Biochemist: The site on this target, a DNA-binding helix-turn-helix protein from Actinomyces, mixes greasy methionine and leucine side chains with acidic groups and exposed loop backbone. How does a binder cover the greasy part while satisfying the polar groups around it?

The target is: MDPRTELRNFLSTRRARISPEAAGLAAAGGHRRVPGLRREEVAMLAEVSVEYYTRLERGRASGVSDSVLDSIGDVLQLDDVEQSHLRRLIRGASADAAVQGRPAPQELRPSLHYLLDAIEGAPAFIRDGRLNLLGANELGRSLYSPHYRAHAEAAGPTEEGGVQAAGANIARFVFLDEGARTFYTDWEKVAGDIVATLHAEAGRVPDDDSLRELVVELCSGSGHFRRLWEAHDVMDQRAGILRLHHPVVGDVEVFMEATPLAADPGLTLVVLPVAPGSPSARALARLSSPAV

The starting minibinder, of 88 residues, is: SLDGPLSPEQVEMYKMRLRHYIRLLERQSAGTTQNPGQYAYFIALLSELLARLRRGEFVSARVLEEAIREARAFAIEEREAAKRRAAQ

In silico complex, binder last:
């Protein structure tokens, strides 16, 4: 299956079937060489540029807002089934998903824990598309200790220090914990990346009730999240630099490298290396030492 | 110019845009009981502008753009409101 080819074929066939009269064009007084609407006519009616619509019709679907999809569906006179199909095709063409539409596993296979433990020189963790931290190596738990502490505090006192049924979640920390703005030096950028990730997961698994519940929780708890979520003004970022202020070791600058796990659709391995010999490398070395 | 006469190409472009929004509003109106007076208002407004263009009457781009902008904004808000009701 080639999502870009499917998107191209769907849009071009739907554009071709709209007669000029159905679209409101005057009866052809001159030469009209093609059936249906031209790309520039779709673009004009949907209020997007011709370049934008042409790229979309050729399968370049990154960053397409719901508002733009609704406008295109209106122009092409799609019914509800066809509109839902377009949304699926846009999702498929904008993401390189190995498996469509299935929620990620809630537990890691034992060998993924062994993989994390085998990564010794950098913090590493595995998260799902809802941004649950499903597992981490020792450096990963130490670097992300504020996420785990905030999770434990939000669970409230569980007699005997029991573990909460739901694990730590990156989006909950970023948007709902007061310490997040201190921990993430570039908090606004991180907030945008989080929203973009959740939008991508919503497109990948549109019927995910757990994701819907998370989004409702974040919207009610954070005006910033609600505004970013409704604006759809996010870039898809898979690599970058995180500037952190860690409560134990101070300032740390890490690179972020994220890679999907092909055998576990919906799971992503994130590794946070530092430049060798840098101040951040020394900070990470202090995190490896027992805090006594 | 937004106040000058329309070129023949602009007239055809505005006829196409007016018909598009009339059709959109009619489809939305058929699917709801909300705001029937506003649907009727915008459909009548755009239909009269379309009829004026078909008769070859002068209509400035400023008048056309404002009417289309307002009708489009109404259609978008009604769709968003319907999504909120369906999610409840």
């Amino acid at each position: 299956m080639d999502p870009r080819t499917e998107l191209r074929n769907f849009l071009s066939t739907r554009r071709a079937r709209i007669s000029p009269e159905a679209a409101g064009l005057a009866a052809a007084g001159g030469h009209r060489r093609v059936p249906g609407l031209r790309r520039e006519e779709v673009a004009m009616l949907a209020e997007v540029s011709v370049e934008y619509y042409t790229r979309l019709e050729r399968g370049r679907a990154s960053g397409v807002s719901d508002s733009v999809l609704d406008s295109i569906g209106d122009v092409l006179q799609l019914d509800d089934v066809e509109q839902s199909h377009l949304r699926r095709l846009i999702r498929g063409a904008s993401a390189d998903a190995a498996v469509q539409g299935r929620p990620a596993p809630q537990e890691l296979r034992p060998s993924l824990h062994y993989l994390l433990d085998a990564i010794e020189g950098a913090p590493a963790f595995i998260r799902d598309g809802r941004l649950n931290l499903l597992g981490a190596n020792e450096l990963g738990r130490s670097l992300y200790s504020p996420h785990y502490r905030a999770h434990a505090e939000a669970a409230g006192p569980t007699e005997e220090g029991g573990v909460q049924a739901a694990g730590a979640n990156i989006a909950r920390f970023v948007f709902l914990d007061e310490g997040a703005r201190t921990f993430y030096t570039d908090w606004e950028k991180v907030a945008g990346d989080i929203v973009a990730t959740l939008h991508a997961e919503a497109g990948r698994v549109p019927d995910d009730d757990s994701l819907r519940e998370l989004v409702v929780e974040l919207c009610s708890g954070s005006g910033h999240f609600r505004r970013l979520w409704e604006a759809h003004d996010v870039m898809d970022q898979r690599a970058g630099i995180l500037r952190l202020h860690h409560p134990v070791v101070g300032d740390v600058e890490v690179f972020m490298e994220a890679t999907p796990l092909a055998a576990d659709p919906g799971l992503t391995l994130v590794v946070l290396p530092v430049a060798p010999g840098s101040p951040s490398a020394r900070a990470l070395a202090r995190l490896s030492s027992p805090a006594v | 110019s937004l106040d000058g006469p329309l070129s023949p190409e602009q007239v055809e472009m505005y006829k196409m845009r007016l018909r598009h929004y009339i059709r959109l509003l009619e489809r939305q109106s058929a699917g709801t009981t909300q705001n029937p007076g506003q649907y009727a208002y915008f459909i009548a407004l755009l239909s009269e502008l379309l009829a004026r263009l078909r008769r070859g009457e002068f209509v400035s781009a400023r008048v056309l753009e404002e009417a289309i902008r307002e009708a489009r904004a109404f259609a978008i808000e009604e769709r968003e409101a319907a999504k909120r009701r369906a999610a409840q």

Structural biologist: We can compare each variant with the incumbent, the best design so far. All the complexes are modeled and all binding outcomes predicted from them, not measured.

Biochemist: Determine whether predicted binding rises after L24→Y in the binder.

Structural biologist: No, it falls steeply. L24, on helix 1, rests against the target's D74, whereas the tyrosine variant has no reliable docking arrangement. The ring is probably too large for that space.

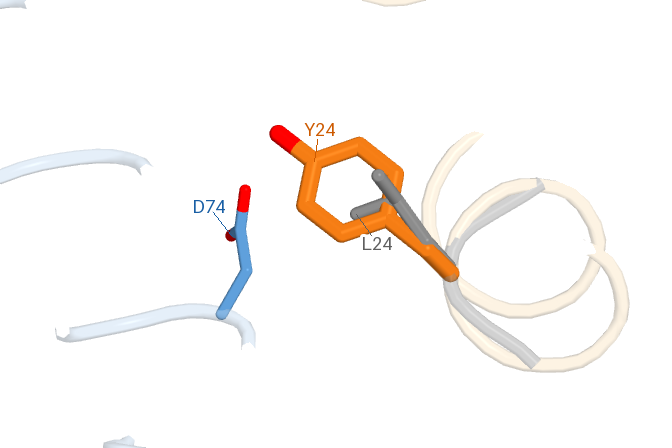
L24→Y overlaid on the earlier pose beside target D74, with the old side chain gray, the new one orange and target residues blue. Dashes in these pictures mark polar contacts in a single prediction; the description keeps to bonds found in a majority of the models.

Biochemist: Is the E12→W variant expected to bind more tightly or more loosely than the incumbent?

Structural biologist: Far more loosely. E12 on helix 1 only grazes the target's A26, yet with tryptophan the binder cannot be placed with confidence. Even a lightly touching position may lack room for an indole.

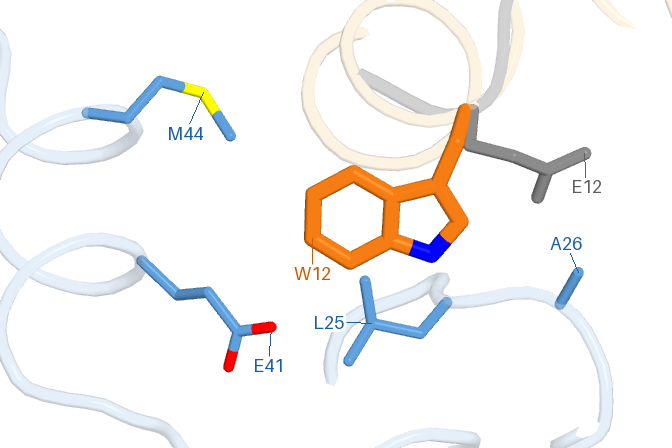
E12→W overlaid on the earlier pose, with target L25, A26, E41 and M44.

Biochemist: Is modeled binding lower or higher after R23→F?

Structural biologist: Lower. R23 on helix 1 lies against the target's A22 and hydrogen-bonds to its backbone. Phenylalanine cannot make that bond, and the variant's placement is uncertain. Either the lost bond or the rigid ring could be responsible.

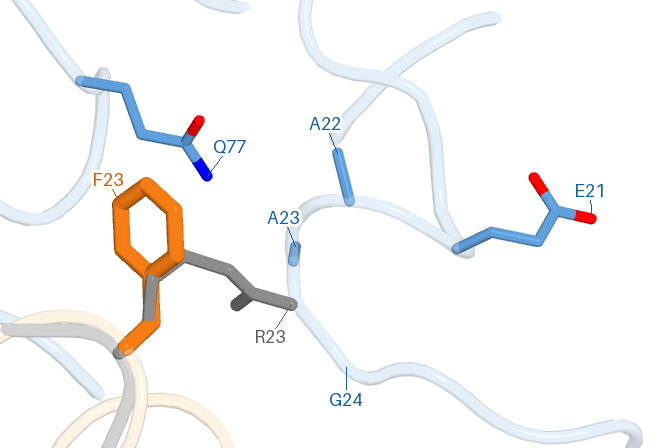
R23→F near target A22, G24 and Q77.

Biochemist: Does predicted binding rise after G31→R?

Structural biologist: Yes, it rises. G31 on helix 1 has no lasting contact with the target, while arginine forms a salt bridge with the target's D80. That added charge pair plausibly explains the gain, and arginine also suits a helix better than glycine. This variant becomes the incumbent.

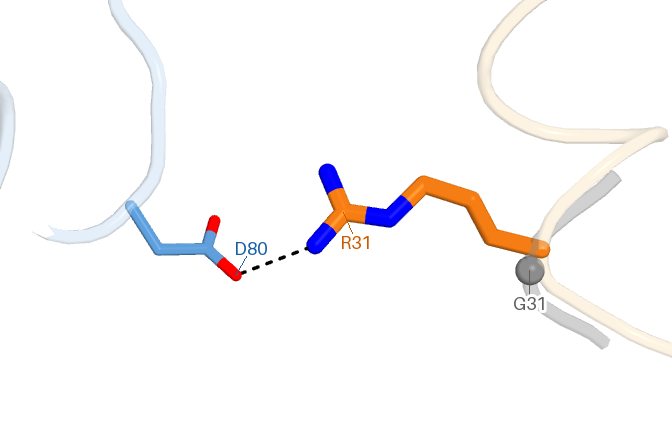
G31→R with target D80.

Biochemist: Should R27→K make the binder hold more tightly or more loosely?

Structural biologist: Neither; it is predicted to bind about as well. In the incumbent, R27 on helix 1 brushes the target's Q77 and L78. Lysine keeps the charge and hydrogen-bonds to the L78 backbone, without evident benefit, so the substitution is not kept.

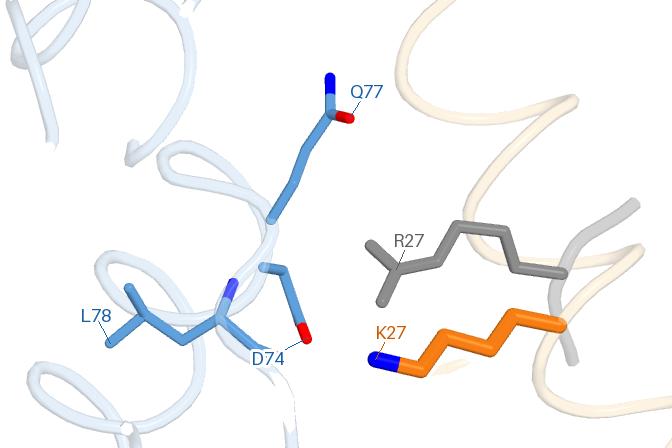
R27→K with target D74, Q77 and L78.

Biochemist: Is computed binding lower or higher after M16→Y?

Structural biologist: Much lower. M16 on helix 1 nestles among the target's L25, E41, M44 and L45, and tyrosine leaves no dependable model of the complex. Flexible methionine can presumably mold itself to this largely greasy patch, where a stiff ring with a hydroxyl cannot.

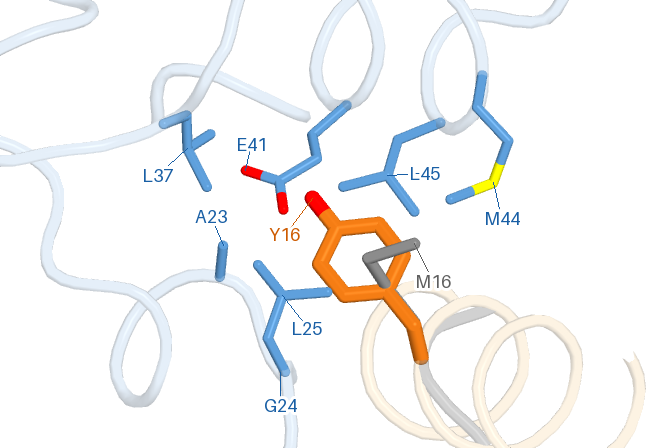
M16→Y overlaid on the earlier pose, among target L25, E41, M44 and L45.

Biochemist: Determine whether modeled binding rises after R23→T.

Structural biologist: No, it stays flat. Here R23 leans on the target's Q77. Threonine hardly reaches that residue, but the binder's R27 now settles against it and may compensate. R23 stays, though this suggests that phenylalanine's problem is more its ring than the missing arginine.

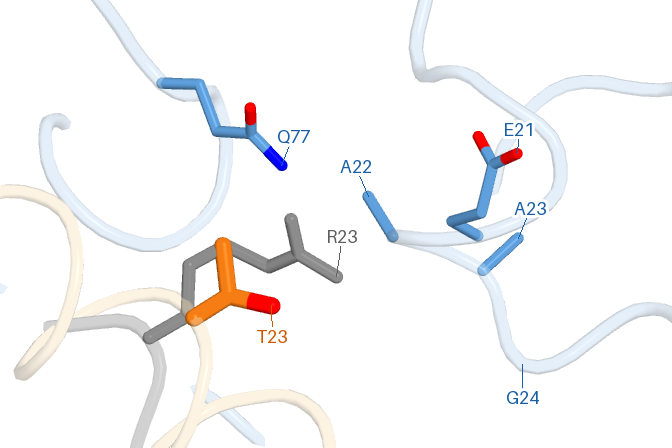
R23→T near target A22, G24 and Q77.

Biochemist: Does K15→Q give a tighter or looser predicted complex?

Structural biologist: Neither; it is about the same. K15 on helix 1 skims the target's G24, and glutamine makes no persistent contact. Little is lost or gained, and the incumbent stands.

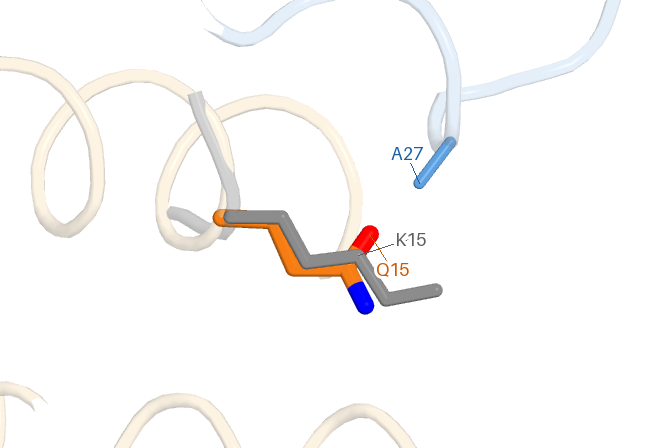
K15→Q with target A27.

Biochemist: Is expected binding lower or higher with E12→W and R79→H together?

Structural biologist: Far lower. In the incumbent, E12 grazes the target's A26, while R79 on helix 3 lies against the target's D70 and forms a salt bridge with its D74. The double variant has no trustworthy placement. Histidine, shorter and mostly neutral, would make that bridge poorly, but tryptophan alone is already damaging in the starting design, so histidine's share is unknown.

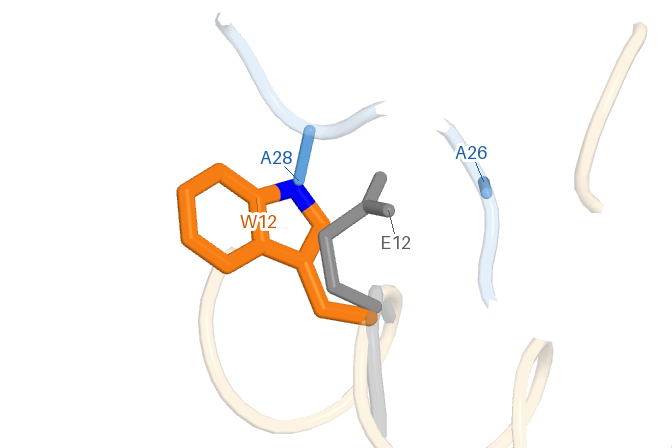
E12→W overlaid on the earlier pose, with target A26 and A28.

Biochemist: Does predicted binding rise in the step combining R19→A and R27→K?

Structural biologist: Yes, it rises. R19 on helix 1 touches the target's G24 and hydrogen-bonds to its backbone; alanine keeps the touch without the bond. K27 brushes the target's L78, where arginine brushes Q77 too. Since R27→K alone is neutral, R19→A seems to make the difference, at least alongside lysine. The contacts do not explain why. Both substitutions enter the incumbent.

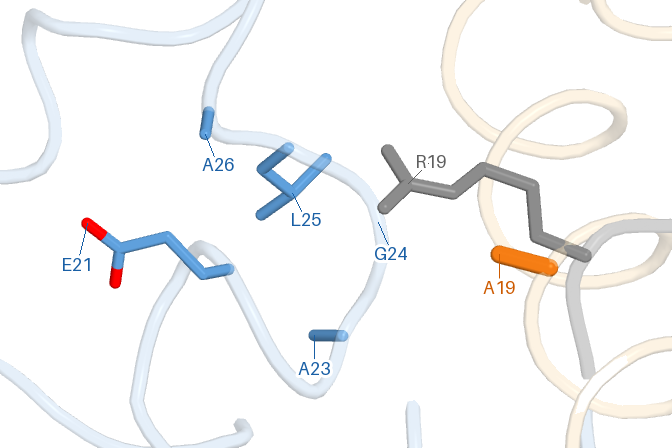
R19→A beside target A23, G24 and L25.

Biochemist: With K27→A and R79→V, is the binder modeled to hold more tightly or more loosely?

Structural biologist: Far more loosely. K27 has only a glancing contact with the target's L78, whereas R79 engages the target's D70 and D74. With both positive charges gone, no convincing docked arrangement emerges. I suspect the lost R79 salt bridge, but this step cannot separate the two substitutions.

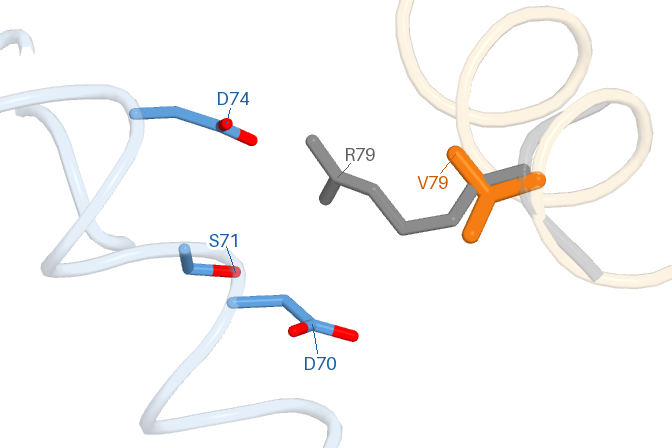
R79→V overlaid on the earlier pose, with target D70, S71 and D74.

Biochemist: Is predicted binding lower or higher after R23→F in the present incumbent?

Structural biologist: Lower again. R23 now hydrogen-bonds to the backbone of the target's D74 and rests on its Q77. Phenylalanine keeps only the Q77 contact, and the binder's Y21 loses a hydrogen bond to the target's E47. Given that threonine is tolerated earlier, a bulky nonpolar ring seems a poor match for this polar edge.

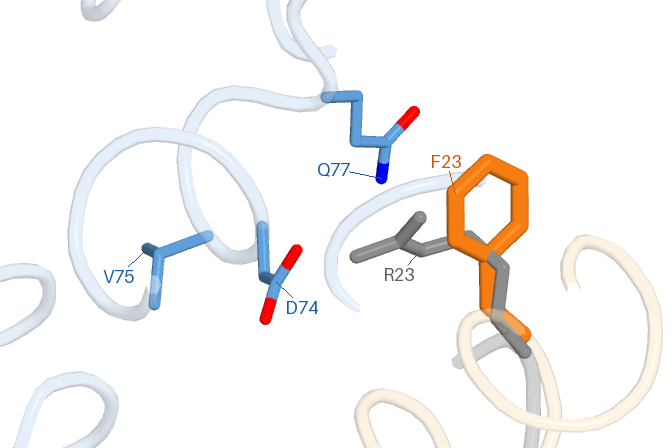
R23→F with target D74, V75 and Q77.

Biochemist: Determine whether computed binding rises after E66→D.

Structural biologist: No, it stays flat. At this helix 3 position, neither side chain keeps contact with the target, and the charge is unchanged. E66 remains.

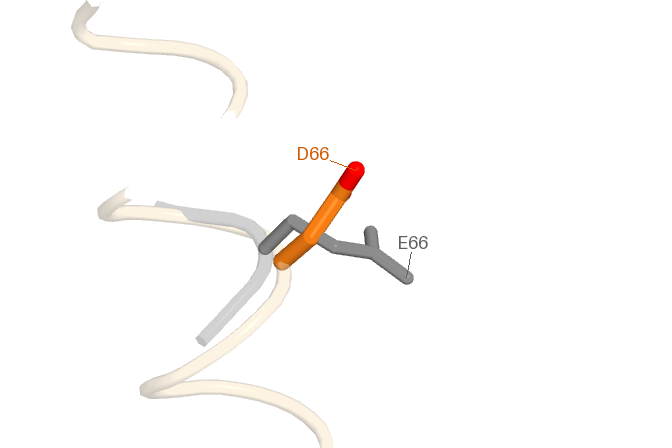
E66→D, with no target residue close enough to draw.

Biochemist: Is L24→Y expected to tighten or loosen binding in this background?

Structural biologist: To loosen it greatly. Leucine still sits against the target's D74, and tyrosine again leaves the binder's placement unresolved. The same result in two backgrounds strengthens the inference that space is limited there.

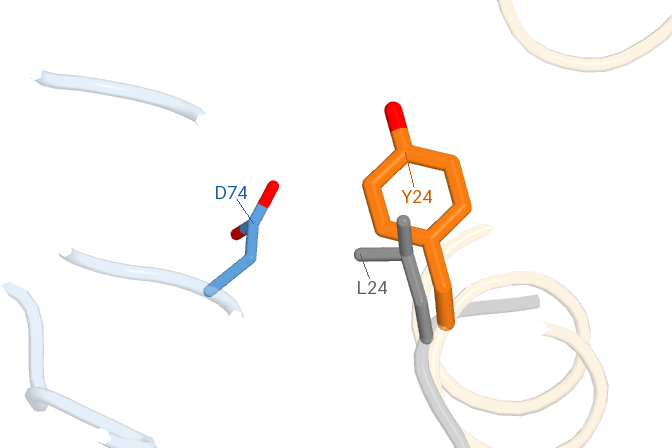
L24→Y overlaid on the earlier pose, beside target D74.

Biochemist: Is modeled binding lower or higher after K15→Q, now that A19 and K27 are present?

Structural biologist: Higher. Lysine skims only the target's G24, while glutamine lightly touches its A23, G24 and L25. The binder's E12 also comes to rest on target L25, and its E80 is no longer near the like-charged target D70, although the hydrogen bond from binder Y21 to target E47 is lost. A subtle reseating may account for the gain. Q15 joins the incumbent, so a substitution that is neutral in one background can help in another.

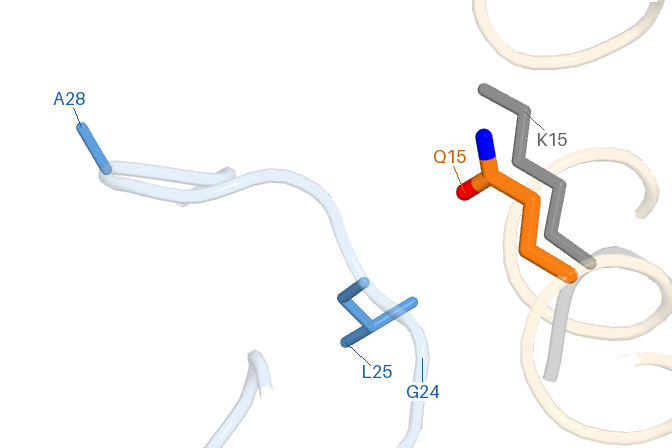
K15→Q with target G24, L25 and A28.

Biochemist: Does predicted binding rise after L50→H?

Structural biologist: No, it stays flat. L50 on helix 2 just reaches the target's G24. Histidine hydrogen-bonds to that residue's backbone, but the binder's R54 gives up its own bond there, so one may simply replace the other. A new salt bridge from binder E12 to target R32 brings no net advantage either, and L50 stays.

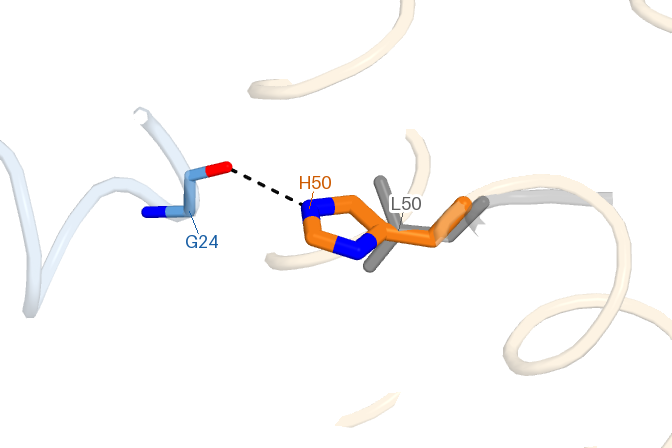
L50→H with target G24.

Biochemist: Is the H20→Y variant predicted to bind more tightly or more loosely than the incumbent?

Structural biologist: More loosely. On helix 1, either ring lies against the target's L45, D74 and V75. With tyrosine, binder K27 gains a salt bridge to target D74, while binder R79 stops resting on target D70. The larger ring may nudge its neighbors, though the contacts give no clear cause. H20 is retained.

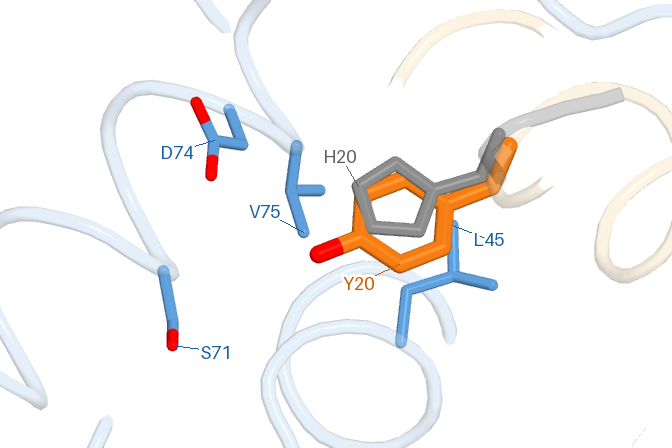
H20→Y with target L45, S71, D74 and V75.

Biochemist: Which design is best overall?

Structural biologist: The one carrying K15→Q, R19→A, R27→K and G31→R. Its predicted binding is far better than that of the start, and its interface is modeled with confidence.

Its sequence is: SLDGPLSPEQVEMYQMRLAHYIRLLEKQSARTTQNPGQYAYFIALLSELLARLRRGEFVSARVLEEAIREARAFAIEEREAAKRRAAQ

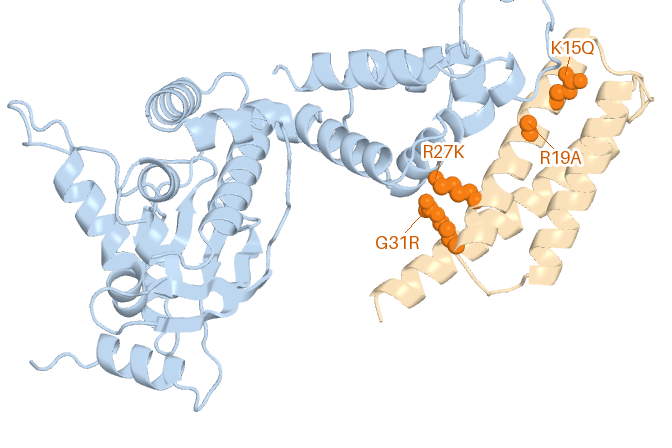
The whole final complex, with the target pale blue, the binder pale orange and the side chains that differ from the start as orange spheres.

Biochemist: What does this target want from a binder, then?

Structural biologist: The predictions favor moderately sized side chains along helix 1. The binder's M13, M16, R17 and H20 cover the greasy patch formed by the target's L25, M44, L45 and V75, with binder L24 against target D74. Methionine at 16, histidine at 20 and leucine at 24 each fare better than tyrosine.

Around that core, they favor long, positive side chains facing the target's acids: binder R31 with D80, R72 with E47, R79 with D74 and K83 with D70. Only R31 is supported by a single substitution. Beside the target's G24 loop, neutral Q15 and A19 are preferred in the presence of K27, while the binder's R23, K27 and R54 donate hydrogen bonds to target backbone.

The predictions argue against large aromatics at binder positions 12, 16, 20, 23 and 24, and against removing the charges at 27 and 79 together. They do not reward every added hydrogen bond or salt bridge, so judge each new contact by what the rest of the interface gives up for it.